# Reading an antibody interface on a Darwinula stevensoni globin

The surface this antibody covers is mostly helical and rich in charged side chains, with a proline-containing loop and a few hydrophobic residues alongside. It belongs to a globin domain-containing protein from Darwinula stevensoni, and the binder is an Fv made of a VH and a VL chain. All structures and outcomes here are computed by comparing predicted complexes, and none is measured.

Target sequence: MCPKMKIKLPLCILRKNPKEKQGKKDFALSPPSSAPAPLDPRLPLTLRQRISIMKSWEGISCDLMPIGISMLVKLFEDHCDLLNLFEKFQRLEVQDEQAKRMELKDHARIAITTLDNGIKSLDDLDVYFQHLHTVGETHTRIPGFEKENFHKIKGPFLRAVRETLQERYTPNIEAIYRVTIDFLIETLIDGYENGLKRQQDDFSSSGDFTEAF

Starting design: VH: DVQLQESGPSLVKPSQTLSLTCSVTGDSISSSEWSWIRKFPGNRLEYMGYVESDGYTVYNPSLKSRISITRDTSKNQYYLDLNSVTTEDTATYYCANEDFYYWGQGTLVTVSA VL: DIVLTQSPATLSVTPGNSVSLSCRASQSDVVAVHWYQQKSHESPRLLIKFNSMRSSGIPSRFSGSGSGTDFTLSINSVETEDFGMYFCQQSVGIIRTFGGGTKLEIK

The two are predicted to dock like this:
């Protein structure tokens, strides 16, 4: 049973619908001859789906911090074992409530920035894999962390997106976000598992990582 | 460790309601999405639907008037109710998480007079 | 509705040989599938997500690929524990659908 966190977070996500901007077509001289890059066969989205999610996410990502905080609060309310792990790893058990709130906000920023970077690099999967594999690998050094913990962000993420988009959260957009967060999570897990194999092969002291989401 | 276990009757009469329970250990059902899938004789799998952490449900349209997926977070259980069953609903029923990474063992439900 | 067609329905193989299982989607917006194995009296087990990303603990003899709406699961050097049913699955639409399955059996 999880104690409720006493951190008050802004609830602006439900009332904030950033107006979507149509694409800007202010070419002064001549339109650039920019064909889209060939679709990477590793991407589990069609070109149309990638365009759709990147446009949708642009409208959300104009203000990432409320979404990040909402997502992390939902995660810890749903999984107090993760909250306990986070507090032990960051040694928050002995700090005052203001210090705890600051650390939570910092982790929310890191978590949502990771997801933001992943979504924004769907047009360059070499960058996508490099970043997410690195983040996944850093979690191998957190005592008590298990690869199944990555899956727990999916529900909080999707709820935050739905609350932000409201009536724009159509069945088609929902399906695209579900595929996308699944892909992000599986990529993080791949990075985590590759990191475990490297530790076994090297059997050398690893650097200390203090970041967790 | 997430573990799922189906429970319920193994025999249901036509026109009755098939009611199954999935008991989840190692995770809270309030935090994730939980699914029901069935496998017919002949090995065909059919996705039935899921329930989200806030109670939102998505059902296969082929079942939409007959299916209900609910949950009880205090018991860490979620449920399948399938109304007005026929012999064509005879199948092995599985609970699973939404990603299908964890599955229950499955329970055979036979619909017969 | 998205239909996944798996072929062949049954594939007989001598252990040690390699096989390929086919899955074809009816709609062009399906560009990736997931693969599951189900042995007798067991629940399905996730093998591969997104065509080619092996799940944890899955041996490297399992691999997958996709081209257009055609997807393949390959098993190099089939072992006796590999016999059973194999299903592909898509999640592009709200409702997930499974292929009809391929039974891998000993020759």
């Amino acid at each position: 049973m999880c104690p409720k966190m006493k951190i008050k977070l802004p609830l602006c996500i439900l009332r904030k619908n950033p107006k979507e901007k149509q694409g800007k077509k202010d070419f002064a001289l001549s339109p650039p001859s920019s064909a889209p890059a060939p679709l990477d066969p590793r991407l589990p989205l069609t070109l149309r789906q990638r365009i759709s999610i990147m446009k949708s996410w642009e409208g959300i990502s104009c203000d990432l911090m409320p979404i990040g905080i909402s997502m992390l609060v939902k995660l810890f309310e749903d999984h107090c074992d993760l909250l306990n792990l986070f507090e032990k790893f960051q040694r928050l058990e002995v700090q005052d409530e203001q210090a705890k709130r600051m650390e939570l906000k910092d982790h929310a920023r890191i978590a949502i920035t990771t997801l933001d970077n992943g979504i924004k690099s769907l047009d360059d999967l070499d960058v996508y894999f490099q970043h997410l594999h690195t983040v996944g690998e850093t979690h191998t050094r957190i005592p008590g962390f298990e690869k199944e913990n990555f899956h727990k962000i999916k529900g909080p993420f999707l709820r935050a997106v739905r609350e932000t988009l409201q009536e724009r959260y159509t069945p088609n957009i929902e399906a695209i976000y579900r595929v996308t967060i699944d892909f992000l999570i599986e990529t993080l897990i791949d990075g985590y598992e590759n990191g475990l194999k490297r530790q076994q092969d090297d059997f050398s002291s690893s650097g200390d990582f203090t970041e967790a989401f | 460790d997430v573990q799922l276990q189906e429970s319920g009757p193994s025999l249901v009469k036509p026109s009755q309601t098939l009611s199954l329970t999935c008991s989840v250990t190692g995770d809270s059902i309030s935090s994730s999405e939980w699914s029901w899938i069935r496998k017919f004789p002949g090995n065909r799998l059919e996705y039935m639907g899921y329930v989200e952490s806030d109670g939102y449900t998505v059902y296969n349209p082929s079942l939409k008037s007959r299916i209900s997926i609910t949950r009880d977070t205090s018991k860490n259980q979620y449920y399948l109710d399938l109304n007005s069953v026929t012999t064509e609903d005879t199948a092995t029923y599985y609970c699973a998480n939404e990603d299908f990474y964890y599955w229950g063992q499955g329970t055979l439900v036979t619909v017969s007079a | 509705d998205i239909v996944l067609t798996q072929s062949p329905a049954t594939l007989s193989v001598t252990p040690g040989n390699s096989v390929s299982l086919s899955c074809r989607a009816s709609q062009s917006d399906v560009v990736a599938v997931h693969w599951y194995q189900q042995k007798s009296h067991e629940s399905p087990r996730l093998l591969i997500k997104f065509n080619s990303m092996r799940s944890s603990g899955i041996p490297s003899r399992f691999s997958g690929s996709g081209s257009g709406t055609d997807f393949t699961l390959s098993i190099n050097s089939v072992e006796t524990e590999d016999f059973g049913m194999y299903f592909c699955q898509q999640s592009v639409g709200i409702i997930r659908t499974f292929g009809g399955g391929t039974k891998l059996e000993i020759k």

Numbering runs sequentially along each chain. Binder residues carry VH or VL, and all others belong to the target.

At the start, acidic VH side chains face the target's K154, R159, R162 and R178. VL covers the loop around P44 and the helical stretch bearing D182, F183 and E186. Each round makes one or two replacements in the incumbent, the best design so far, and is judged against it.

## 1. VH Y101R

Which label fits VH Y101R: beneficial, detrimental or neutral?

Result: Beneficial, by prediction. In CDR-H3, the tyrosine only grazes K147, E148 and H151. The arginine lies against H151 and hydrogen-bonds to it. Its long, flexible side chain probably turns a loose approach into a defined contact. This design becomes the incumbent.

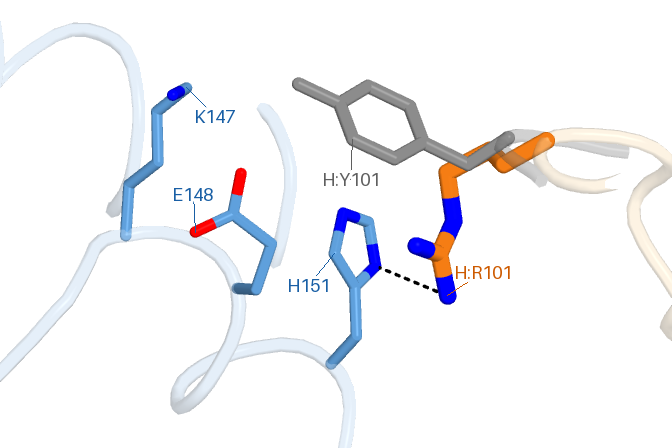
VH Y101R beside K147, E148 and H151, with the old side chain in gray, the new one in orange and target residues in blue. These views use one predicted model apiece and draw its polar contacts as dashes; a bond that most other predictions lack is treated as absent in the text.

## 2. VH S53T

Would VH S53T make the binder better?

Result: Probably not; predicted binding looks about the same. Serine and threonine both offer a hydroxyl, and both hydrogen-bond to R159 from this CDR-H2 position. The extra methyl group seems to add nothing, so the serine stays.

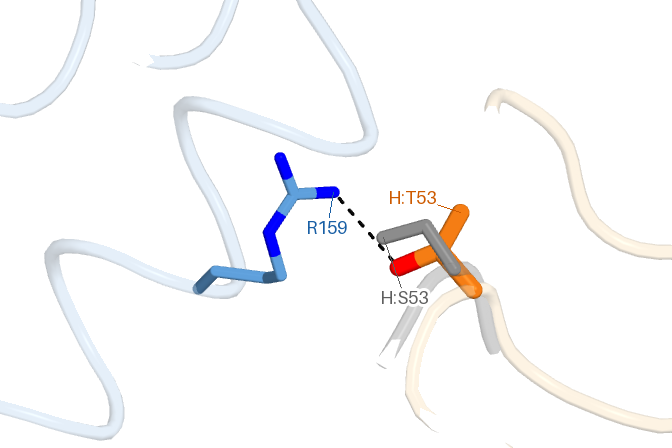
VH S53T beside the target's R159.

## 3. VH Y56D and VH D99L

Do VH Y56D and VH D99L together rate as positive, negative or null for affinity?

Result: Null, most likely, in the model. In CDR-H2, the tyrosine brushes R162 and E174, while the aspartate finds no lasting partner. In CDR-H3, the leucine removes a negative charge near D182 and rests against E186.

The binder also shifts on the target. Salt bridges form from VH D27 to K152 and from VH E33 to K154, but VH E52 loses its bridge to R162 and VH Y50 its hydrogen bond to E174. Gains and losses may cancel, and neither replacement is kept.

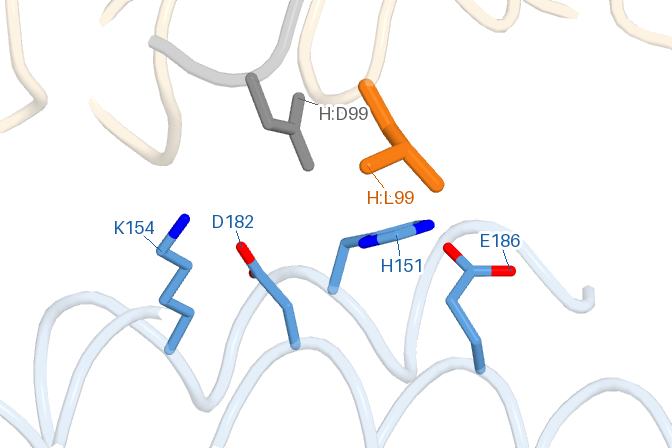
VH D99L among H151, K154, D182 and E186.

## 4. VL K49D

Does VL K49D affect how the binder binds the target?

Result: It seems to: predicted binding weakens greatly. This framework lysine lies against E186. An aspartate would bring a shorter, negative side chain toward a surface already carrying E186 and D182. Repulsion is a plausible cause, though the variant has no reliably predicted position in which to check it. The lysine stays.

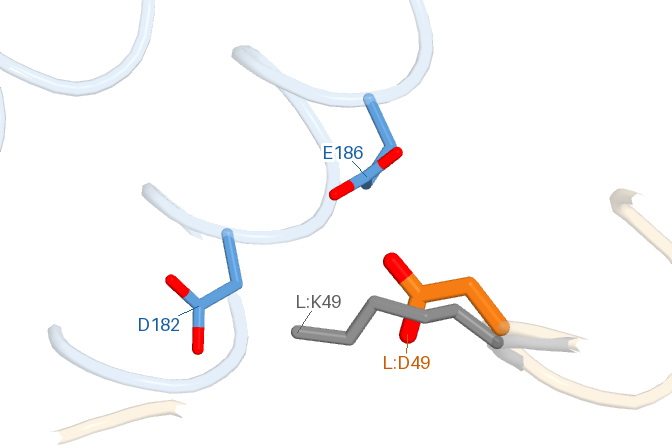
VL K49D near D182 and E186, with the variant overlaid on the earlier design's pose.

## 5. VL V31L

Can you tell whether VL V31L improves or worsens binding?

Result: Worsens it, the model suggests. The CDR-L1 valine touches P44 and L45, and the leucine extends that contact to T46. However, VL A32 loses touch with P44, and VL M53 with E186. The larger side chain may nudge its neighbors off the target. The incumbent stands.

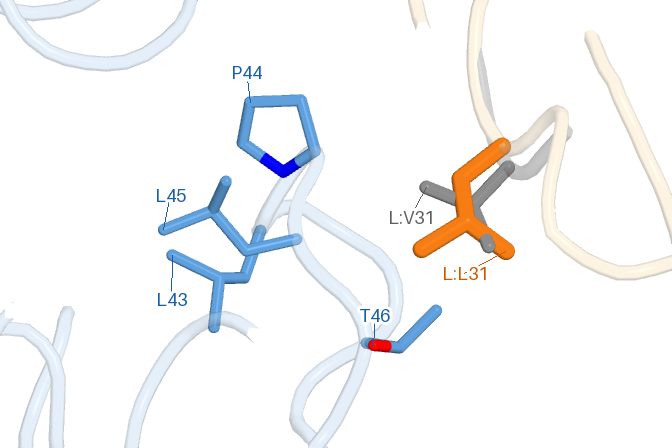
VL V31L beside L43, P44, L45 and T46.

## 6. VL F50M

Is VL F50M beneficial, detrimental or neutral?

Result: Strongly detrimental, by prediction. The CDR-L2 phenylalanine spans the loop and the helix, touching P44, D182, F183 and E186. With methionine, the binder can no longer be placed with confidence. Both side chains are hydrophobic, so the broad, rigid ring probably supplies a fit that a flexible chain cannot. The phenylalanine stays.

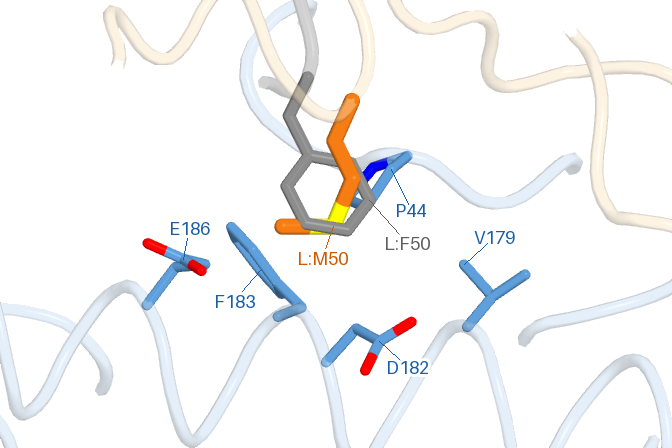
VL F50M among P44, V179, D182, F183 and E186.

## 7. VH S31R

Would VH S31R make the binder better?

Result: Probably not; predicted binding looks worse. The small CDR-H1 serine nestles against D78 and H79. Arginine might seem a natural partner for D78, yet it forms no salt bridge and keeps only the H79 contact. It may be too long for this spot, and it is dropped.

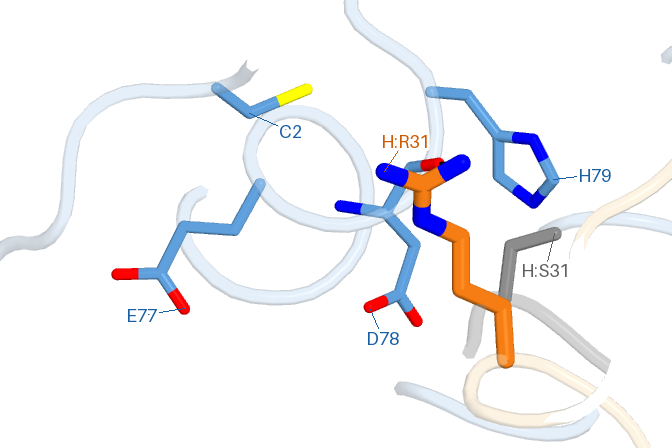
VH S31R near C2, E77, D78 and H79.

## 8. VH E33R and VL G93D

How would you rate VH E33R with VL G93D for affinity: positive, negative or null?

Result: Negative, and by a wide predicted margin. The CDR-H1 glutamate forms a salt bridge with R178. The arginine pairs with D182 instead, and the binder sits in a different pose. In CDR-L3, the glycine skims A175, while the aspartate skims T46 and Q49.

Reversing the charge opposite R178 is the likelier cause, but the two replacements are not tested apart. Neither is carried forward.

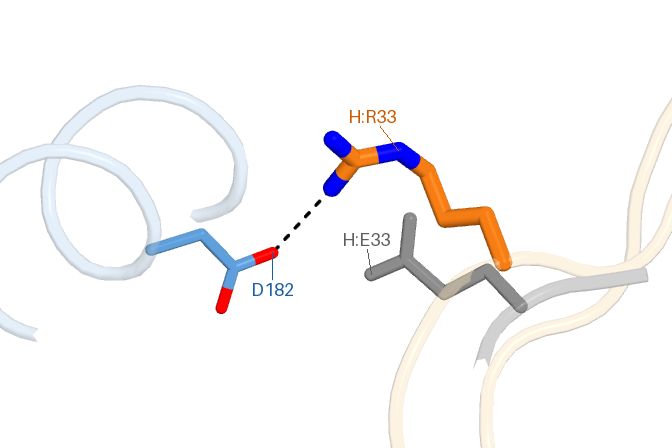
VH E33R and the target's D182, with the old binder overlaid on the new pose.

## 9. VH Y56R

Does VH Y56R affect how the binder binds the target?

Result: It seems to: modelled binding improves. Where the tyrosine makes only glancing contact with R162 and E174, the arginine forms a salt bridge with E174. It also approaches the positive R162 and R178, but nearby VH E52 pairs with both and may soften the repulsion. The aspartate of round 3 offers neither this reach nor this charge. The design becomes the incumbent.

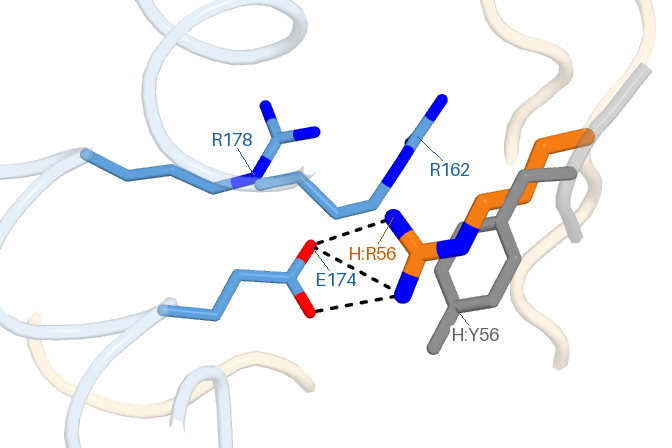
VH Y56R among R162, E174 and R178.

## 10. VL S91Y

Can you tell whether VL S91Y improves or worsens binding?

Result: Neither; the prediction looks neutral. The CDR-L3 serine hardly reaches V179, whereas the tyrosine settles against it. Meanwhile VL F50 loses its contact with E186, so one contact may simply be traded for another. The serine stays.

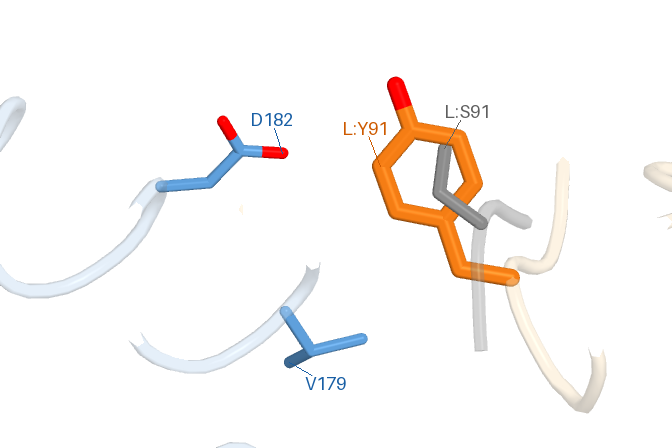
VL S91Y beside V179 and D182.

## 11. VH S30T and VH R101A

Which label fits VH S30T with VH R101A: beneficial, detrimental or neutral?

Result: Detrimental, as computed. At VH position 30 in CDR-H1, serine and threonine alike only brush D78. At VH position 101, alanine gives up the arginine's hydrogen bond and close fit with H151, although VH D99 now hydrogen-bonds to that histidine. Round 1 points to the missing arginine as the probable cause, though this pair cannot prove it. The incumbent stands.

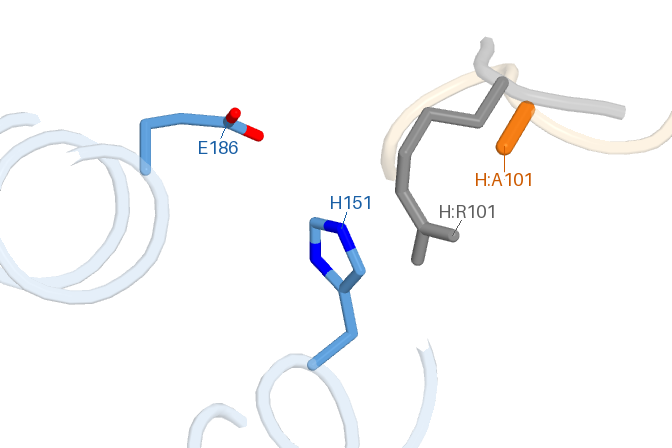
VH R101A near H151 and E186.

## 12. VL V31A and VL V92N

Would VL V31A together with VL V92N make the binder better?

Result: Probably, yes, according to the prediction. The alanine keeps the valine's contacts with P44 and L45 and adds T46. The leucine of round 5 also reaches T46, so that contact alone is unlikely to explain the gain.

In CDR-L3, the valine scarcely meets Q49 and A175. The asparagine, whose amide can both donate and accept hydrogen bonds, bonds to the P44 backbone and to Q49, which its own backbone also engages. Nearby, VL I94 trades E174 and A175 for N172.

A smaller residue may let the target loop approach while the amide secures it, but the credit belongs to the pair. Both replacements enter the incumbent.

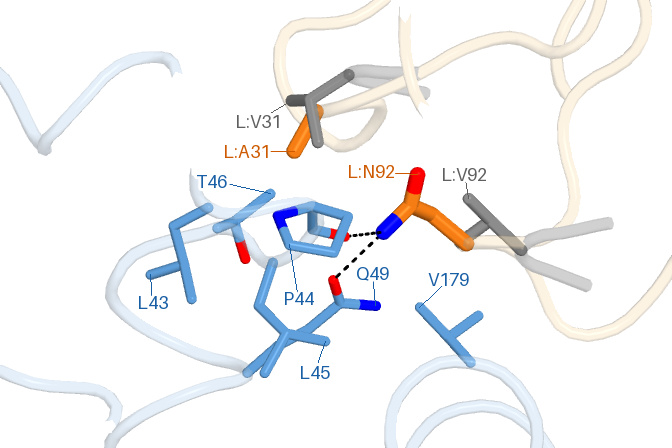
VL V31A and VL V92N near L43, P44, L45, T46, Q49 and V179.

## 13. VL F50H and VL N92M

Do VL F50H and VL N92M together rate as positive, negative or null for affinity?

Result: Negative, most likely, in the model. The smaller, more polar histidine ring keeps P44 and F183 but loses D182 and E186. The methionine exchanges the asparagine's hydrogen bonds for nonpolar contact with Q49, A175, I176 and V179. VL I94 also lets go of P171 and N172. Either replacement could be responsible, and both are dropped.

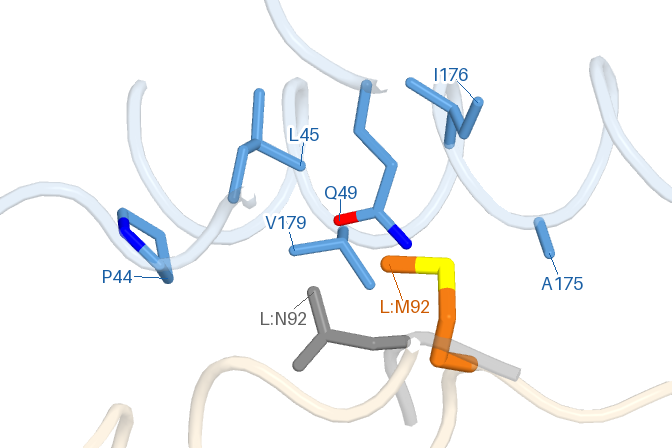
VL N92M among P44, L45, Q49, A175, I176 and V179.

## 14. VH E98S

Does VH E98S affect how the binder binds the target?

Result: It seems to: predicted binding weakens. The CDR-H3 glutamate forms salt bridges with K154 and R178, despite lying near the negative D182. The short, neutral serine holds no stable contact, and the hydrogen bonds from VH Y50 to E174 and from VL N92 to P44 also disappear. The bridges apparently outweigh the repulsion, and the glutamate stays.

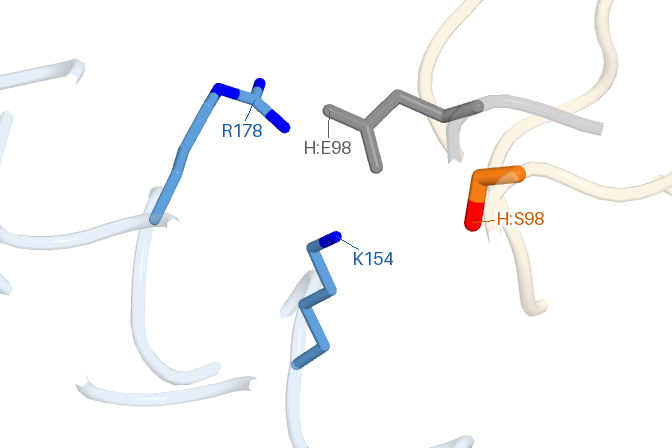
VH E98S beside K154 and R178.

## What this target wants

The best design comes from round 12 and carries VH Y56R, VH Y101R, VL V31A and VL V92N. It is predicted to bind far better than the start, with a confidently modelled interface.

Final design: VH: DVQLQESGPSLVKPSQTLSLTCSVTGDSISSSEWSWIRKFPGNRLEYMGYVESDGRTVYNPSLKSRISITRDTSKNQYYLDLNSVTTEDTATYYCANEDFRYWGQGTLVTVSA VL: DIVLTQSPATLSVTPGNSVSLSCRASQSDVAAVHWYQQKSHESPRLLIKFNSMRSSGIPSRFSGSGSGTDFTLSINSVETEDFGMYFCQQSNGIIRTFGGGTKLEIK

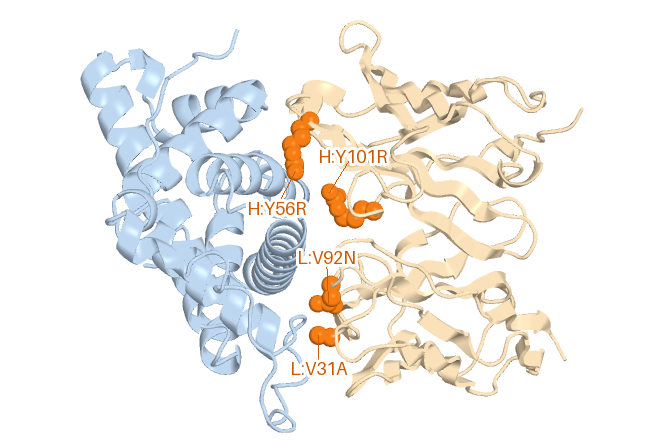
The final complex, with the target in pale blue, the binder in pale orange and side chains that differ from the start as orange spheres.

On VH, the predictions favor acidic side chains facing K154, R162 and R178. The clearest case is VH E98, with VH E33 supported by a paired change and VH E52 and VH D54 by their contacts alone. Arginine is favored at VH 56 to reach E174 and at VH 101 to engage H151. A small serine suits VH 31, and either serine or threonine serves at VH 53.

On VL, they favor phenylalanine at position 50, between P44 and F183, and lysine at position 49, beside E186. Against the P44 loop and Q49, they prefer a small residue at VL 31 combined with a hydrogen-bonding asparagine at VL 92.

They argue against extra bulk at position 31 of either chain, a negative charge at VL 49, giving up the VL F50 ring, and removing or reversing the acidic charges that face R178.